User: Which surface does this binder cover on the target, a DUF2642 domain-containing protein from Paenibacillus?

Target sequence: MNSSMQPMSHMPHPVVVYPVDPYVVEALKCLIGKPVVLETSRGRINGCIIEVKPDHVVLETNGRRFFVRISEIVWFMPI

Starting binder: SPALAGVPVPNLTVARRQLGALRKEKRGEPITAEERALFRGEPNPEQAREDLAFFEAYARRYPSPELNEIIAEFRELLQ

Backbone model:
């Protein structure tokens, strides 16, 4: 079975080298509660930032929540 | 009040990965599924030119050596 499981044995022991730029994460955190436009690899999403984690953001649009990986955000724009 | 309202903020880590994929395409080299996912469908110059215009607008307000390097690389690639 080839699922989404990530094997532990082939991972090095990195100093936390994260998939996203910490500057971007901090900038998005400053926008919690604010409306933004996200340009993503899957399209442009308008919404209000609800939550920011190191690897994703949660947007709310018309009562729906969207989980967007920060590594897929090409640019974002506060409104 | 949002200091960056109406100003697209680039994610430079993603931009560099997109540059790498576009260069491989120009050289006739295959790209990975992960590289392809950085774009809406297939890598294309029109999307890259739009992103470049946003990066240039941001750089006029908030220049940096890293951003200027990325802009120069996009310009060279898209000439």
């Amino acid at each position: 079975m080839n699922s989404s499981m990530q094997p532990m044995s082939h991972m090095p022991h990195p100093v936390v080298v994260y998939p996203v730029d910490p500057y971007v994460v901090e900038a998005l955190k400053c926008l919690i509660g604010k409306p933004v436009v996200l340009e993503t690899s899957r399209g442009r999403i308008n919404g209000c930032i609800i939550e920011v984690k190191p690897d994703h953001v949660v947007l709310e649009t018309n009562g729906r929540r969207f989980f967007v990986r920060i590594s897929e955000i090409v640019w974002f724009m506060p409104i | 009040s949002p200091a960056l309202a109406g100003v697209p903020v680039p994610n430079l880590t993603v931009a560099r990965r997109q540059l790498g994929a576009l260069r491989k395409e120009k050289r006739g080299e295959p790209i990975t599924a992960e590289e392809r996912a950085l774009f809406r469908g297939e890598p294309n110059p029109e999307q890259a030119r739009e992103d470049l215009a946003f990066f240039e607008a941001y750089a006029r307000r908030y220049p940096s050596p890293e951003l200027n390097e990325i802009i120069a690389e996009f310009r060279e690639l898209l000439q």

Reply: It covers the target's C-terminal strand, V74 to P78, and nearby patches around V24, S41 and S71. The binder's N-terminal loop runs along that strand, with helices and another loop alongside. All structures and binding effects here are computed predictions, not experimental observations.

User: With the starting binder as the reference, what do F39→L and R40→E do?

Reply: Predicted affinity decreases. Binder R40 loses its salt bridge to target E39, neither new residue keeps a steady contact, and the pose shifts. Repulsion between glutamates is plausible, though F39→L may contribute.

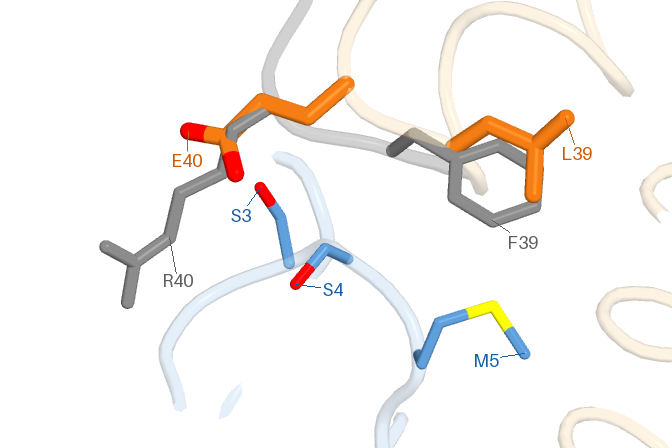
F39→L and R40→E near target S3, S4 and M5, with the old binder overlaid on the new pose (old side chains gray, new orange, target blue). The close-ups each come from a single predicted structure, whose polar contacts are dashed; the text follows the consensus of the predictions, so the two can differ.

User: What about A5→P with F54→T?

Reply: The pair brings a predicted gain and becomes the reference. Binder P5 skims target P78 and I79 as alanine did, and the smaller T54 still meets target W75. Binder R17 gains contact with target Y18 and a hydrogen bond to the S71 backbone. Neither mutation can be credited alone.

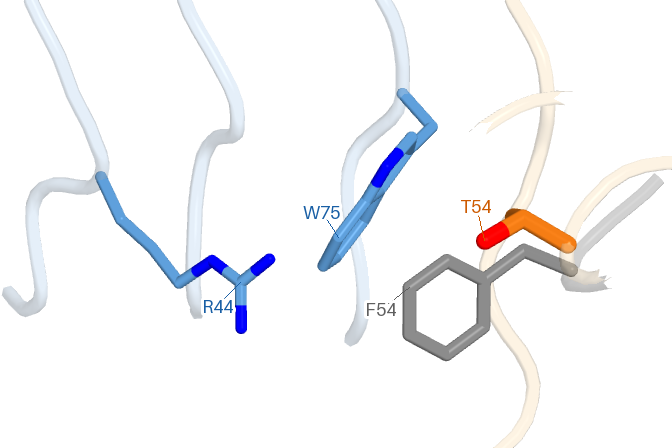
F54→T with target R44 and W75.

User: And N11→Y?

Reply: A large predicted loss follows. In the binder's loop, N11 rests against target V24, hydrogen-bonds to the backbone of I70 and I73, and pairs its own backbone with V74. Tyrosine probably cannot reproduce that compact polar fit, and the mutant has no reliable pose.

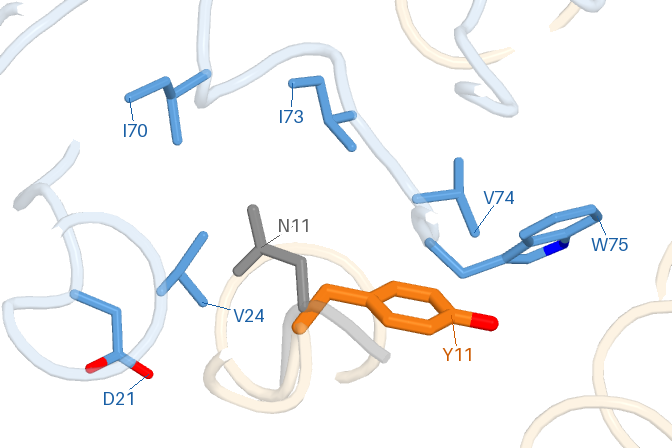
N11→Y overlaid on the reference pose, with target V24, I70, I73 and V74.

User: How does L38→M fare in the second helix?

Reply: It is predicted to be tolerated, without displacing the reference. Both side chains only graze target S41 and S71, with methionine also brushing V74. Binder R17 loses its contacts at no evident cost.

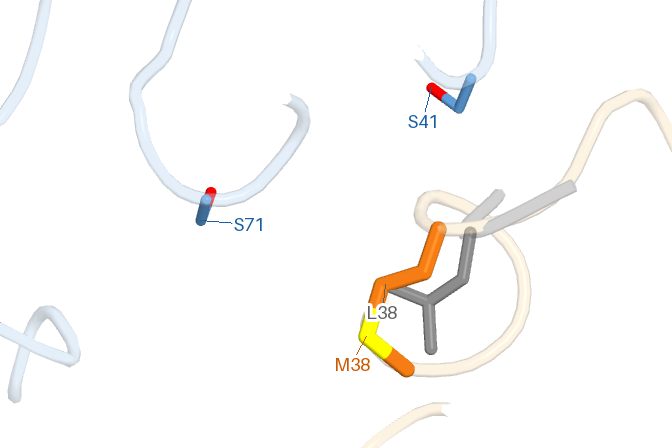
L38→M with target S41 and S71.

User: What happens with V7→P and V9→H?

Reply: Predicted affinity decreases sharply, and the pose becomes uncertain. Binder V7 only skims the target strand, but V9 lies against target F76 and shares backbone hydrogen bonding with it. Proline could distort the loop, or polar histidine could suit F76 poorly.

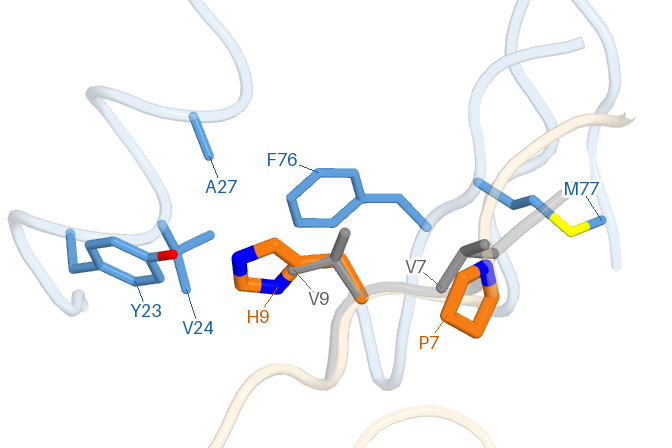
V7→P and V9→H with target Y23, F76 and M77.

User: And R17→I in the first helix?

Reply: Predicted affinity is about unchanged, so the reference stays. Isoleucine keeps contact with target Y18 but gives up the hydrogen bond to S71, and binder R40 loses its salt bridge. Neither bond seems indispensable.

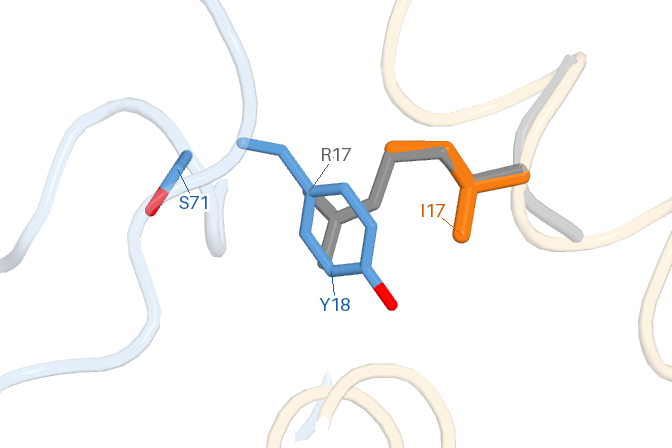
R17→I with target Y18 and S71.

User: What about N11→I with R17→F?

Reply: Together they are predicted to be severely damaging, leaving no dependable pose. Isoleucine lacks the amide that binder N11 offers the target backbone, a likely cause, although the effect of phenylalanine is not separated out.

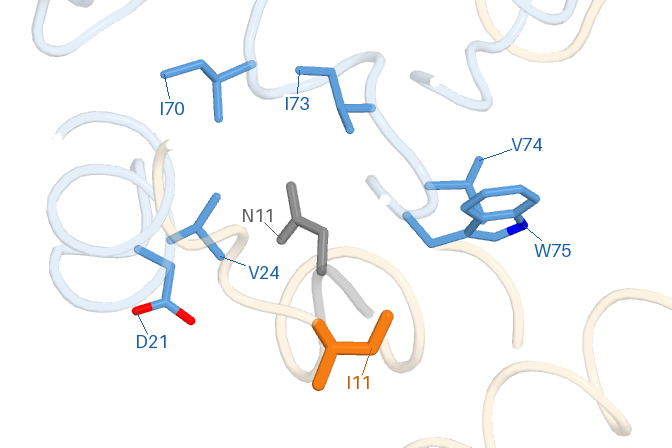
N11→I overlaid on the reference pose, with target V24, I70, I73 and V74.

User: And R17→G with E50→Y?

Reply: This combination is expected to hurt. Binder Y50 makes a new hydrogen bond to target R44 and contacts W75, while G17 lets go of target Y18 and S71. Glycine may also weaken the helix, but either mutation could be responsible.

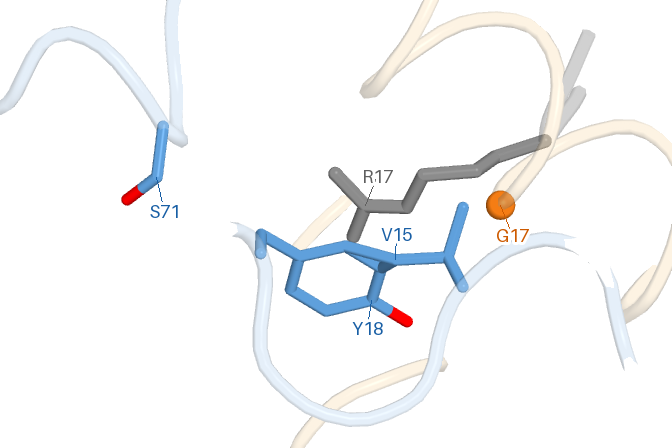
R17→G with target V15, Y18 and S71.

User: What does N11→K do?

Reply: Predicted affinity decreases steeply, with no trustworthy pose. Lysine can donate hydrogen bonds, but is probably too long and charged for asparagine's place beside target V24, I70 and I73.

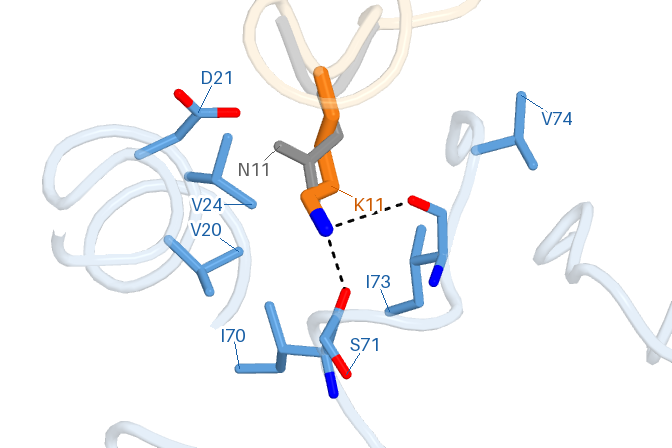
N11→K with target D21, V24, I70 and I73.

User: How about Q18→D?

Reply: It is predicted to be neutral, and the reference stands. The shorter side chain retreats from target V74, while binder R40 replaces A37 as the hydrogen-bond partner of target S41. Glutamine's contact appears to matter little.

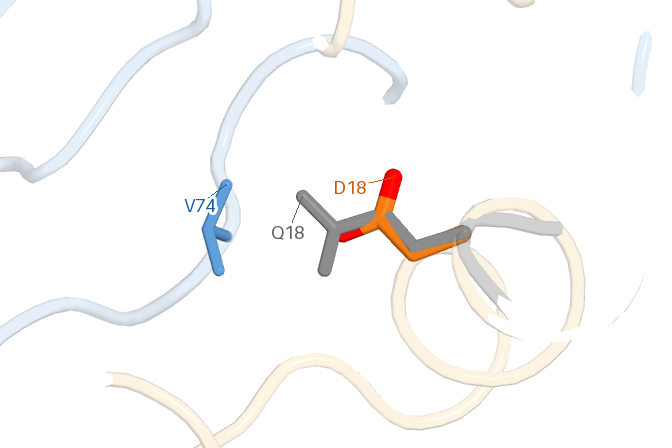
Q18→D with target V74.

User: And P10→A with F39→M?

Reply: The result is a predicted loss. Both positions keep their faint contacts, yet hydrogen bonds from binder R17, A37 and Y58 to target S71, S41 and Y23 disappear. A more flexible loop without proline is one possible cause, but the local contacts do not settle it.

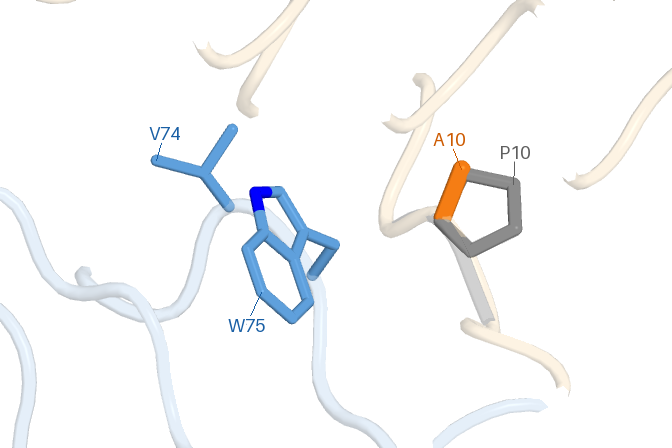
P10→A with target V74 and W75.

User: What follows from G6→N and R40→F?

Reply: They are expected to hurt badly. Binder position 6 loses its backbone hydrogen bond to target P78, perhaps because that geometry favors glycine. Binder F40 meets target R42 but cannot form the salt bridge to E39. Their shares of the loss are unknown.

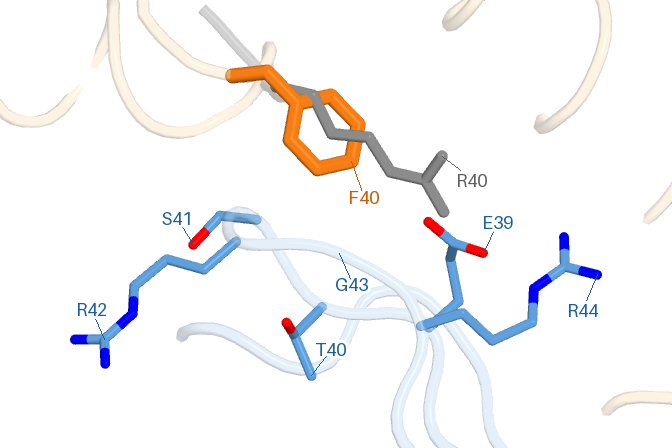
R40→F with target E39, R42 and R44.

User: And P2→E with L4→Y?

Reply: Predicted affinity decreases. Binder position 2 loses a faint contact with target Y23, and Y4 only grazes target P78, as leucine did. Such small changes leave the outcome unexplained.

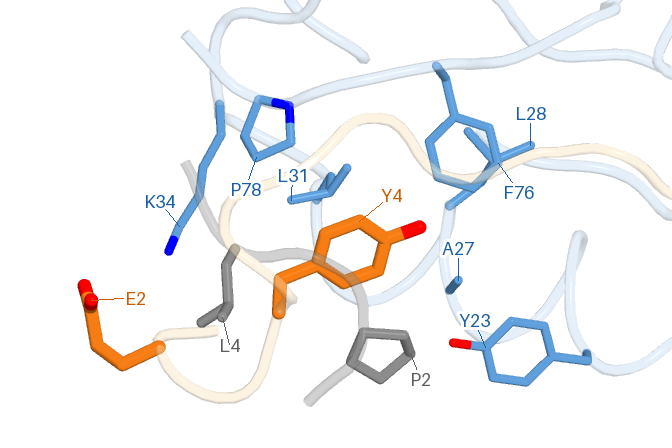
P2→E and L4→Y with target Y23, L31 and P78.

User: What about N11→L?

Reply: It is predicted to be highly damaging, and no pose is well supported. Leucine is close to asparagine in size and shape, which suggests that the amide's hydrogen bonds to target I70 and I73 are what count.

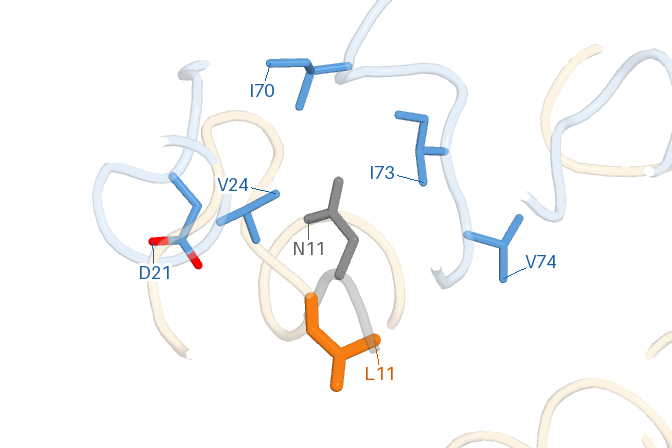
N11→L overlaid on the reference pose, with target V24, I70, I73 and V74.

User: And P8→A?

Reply: Predicted affinity increases, making this the reference. Alanine contacts target W75 and M77 just as proline did, so the contacts offer no explanation. The loop may settle more easily along the strand without proline's ring.

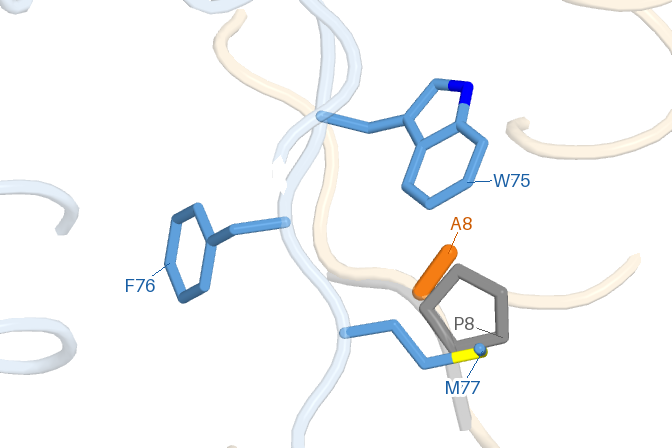
P8→A with target W75, F76 and M77.

User: How does V7→L fare?

Reply: It is predicted to be tolerated but is not carried forward. Either residue only brushes target F76, M77 and P78, so the extra carbon seems to add little.

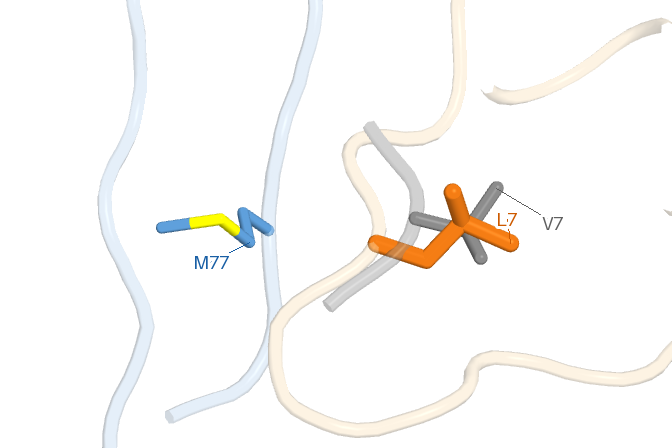
V7→L with target M77.

User: And P43→I?

Reply: This is predicted to be advantageous and becomes the reference. Neither residue at this loop position steadily contacts the target, but binder E34 gains a hydrogen bond to target Y18. The effect is presumably indirect.

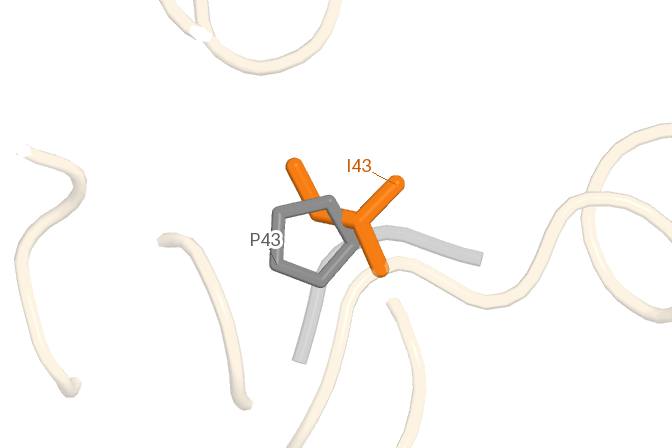
P43→I, with no target residue close enough to draw.

User: What about P5→L with F55→Y?

Reply: The pair is expected to help and is carried forward. Binder L5 now sits firmly against target P78 and I79, and L4 joins it at P78, while Y55 eases away from target V74. Binder R40 gains contacts as A8 and V14 shed some. Better hydrophobic cover of the strand's end may explain the gain, though leucine is not tested alone.

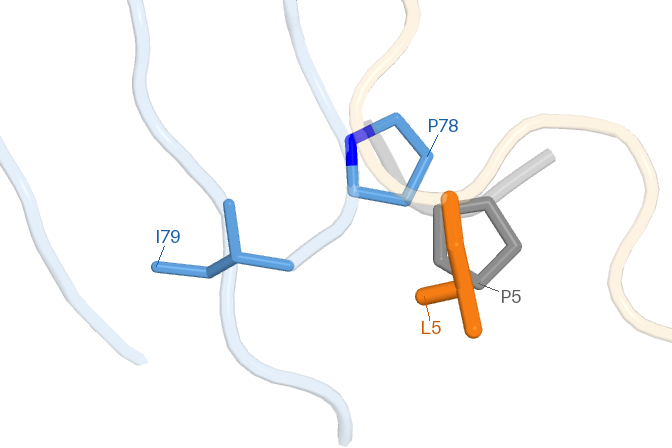
P5→L with target P78 and I79.

User: And V9→H with V14→M?

Reply: There is a large predicted loss. Binder H9 keeps valine's contacts with target F76, and M14 extends from target V74 to S71, E72 and I73, so lost contacts are not the explanation. Crowding or burial of histidine's polar ring might be. Both mutants with H9 fare badly, but each carries another mutation.

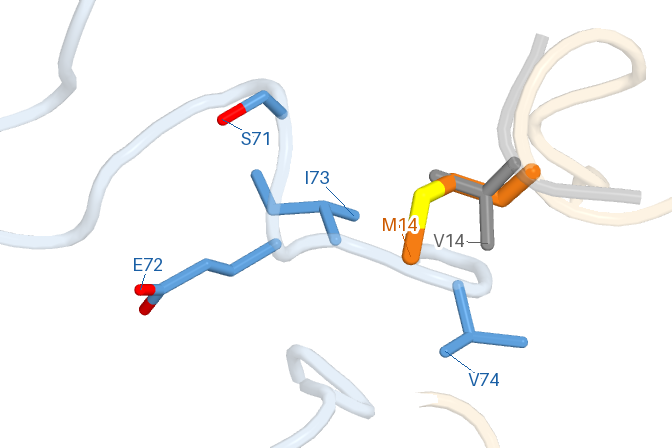
V14→M with target S71, E72, I73 and V74.

User: Which design is best overall?

Reply: The one carrying A5→L, P8→A, P43→I, F54→T and F55→Y. Its predicted affinity is far above the starting binder's, and its interface is modelled with confidence.

Final binder: SPALLGVAVPNLTVARRQLGALRKEKRGEPITAEERALFRGEINPEQAREDLATYEAYARRYPSPELNEIIAEFRELLQ

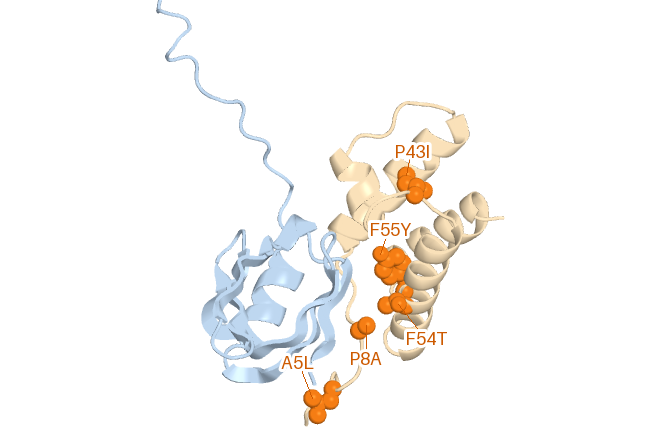
The final complex, with the target pale blue, the binder pale orange and side chains that differ from the start as orange spheres.

User: So what does this target want from a binder?

Reply: The predictions favor a loop that follows the target's C-terminal strand, with binder G6, V9 and N11 making backbone hydrogen bonds to target P78, F76 and V74. Asparagine at 11 is the clearest preference, probably because its small amide also reaches the backbone of target I70 and I73.

Around that core, they favor binder leucines at 4 and 5 over the strand's end, alanine at 8 and threonine at 54 beside target W75, valine at 14 against target V74, and arginine at 40 facing target E39. Away from the interface, isoleucine is preferred to proline at 43. Binder positions 7, 17, 18 and 38 allow some variation.

Avoid aromatic, aliphatic or long charged replacements for N11. Histidine at 9, methionine at 14 and replacing G6 or R40 also look risky, though that evidence comes only from paired mutations.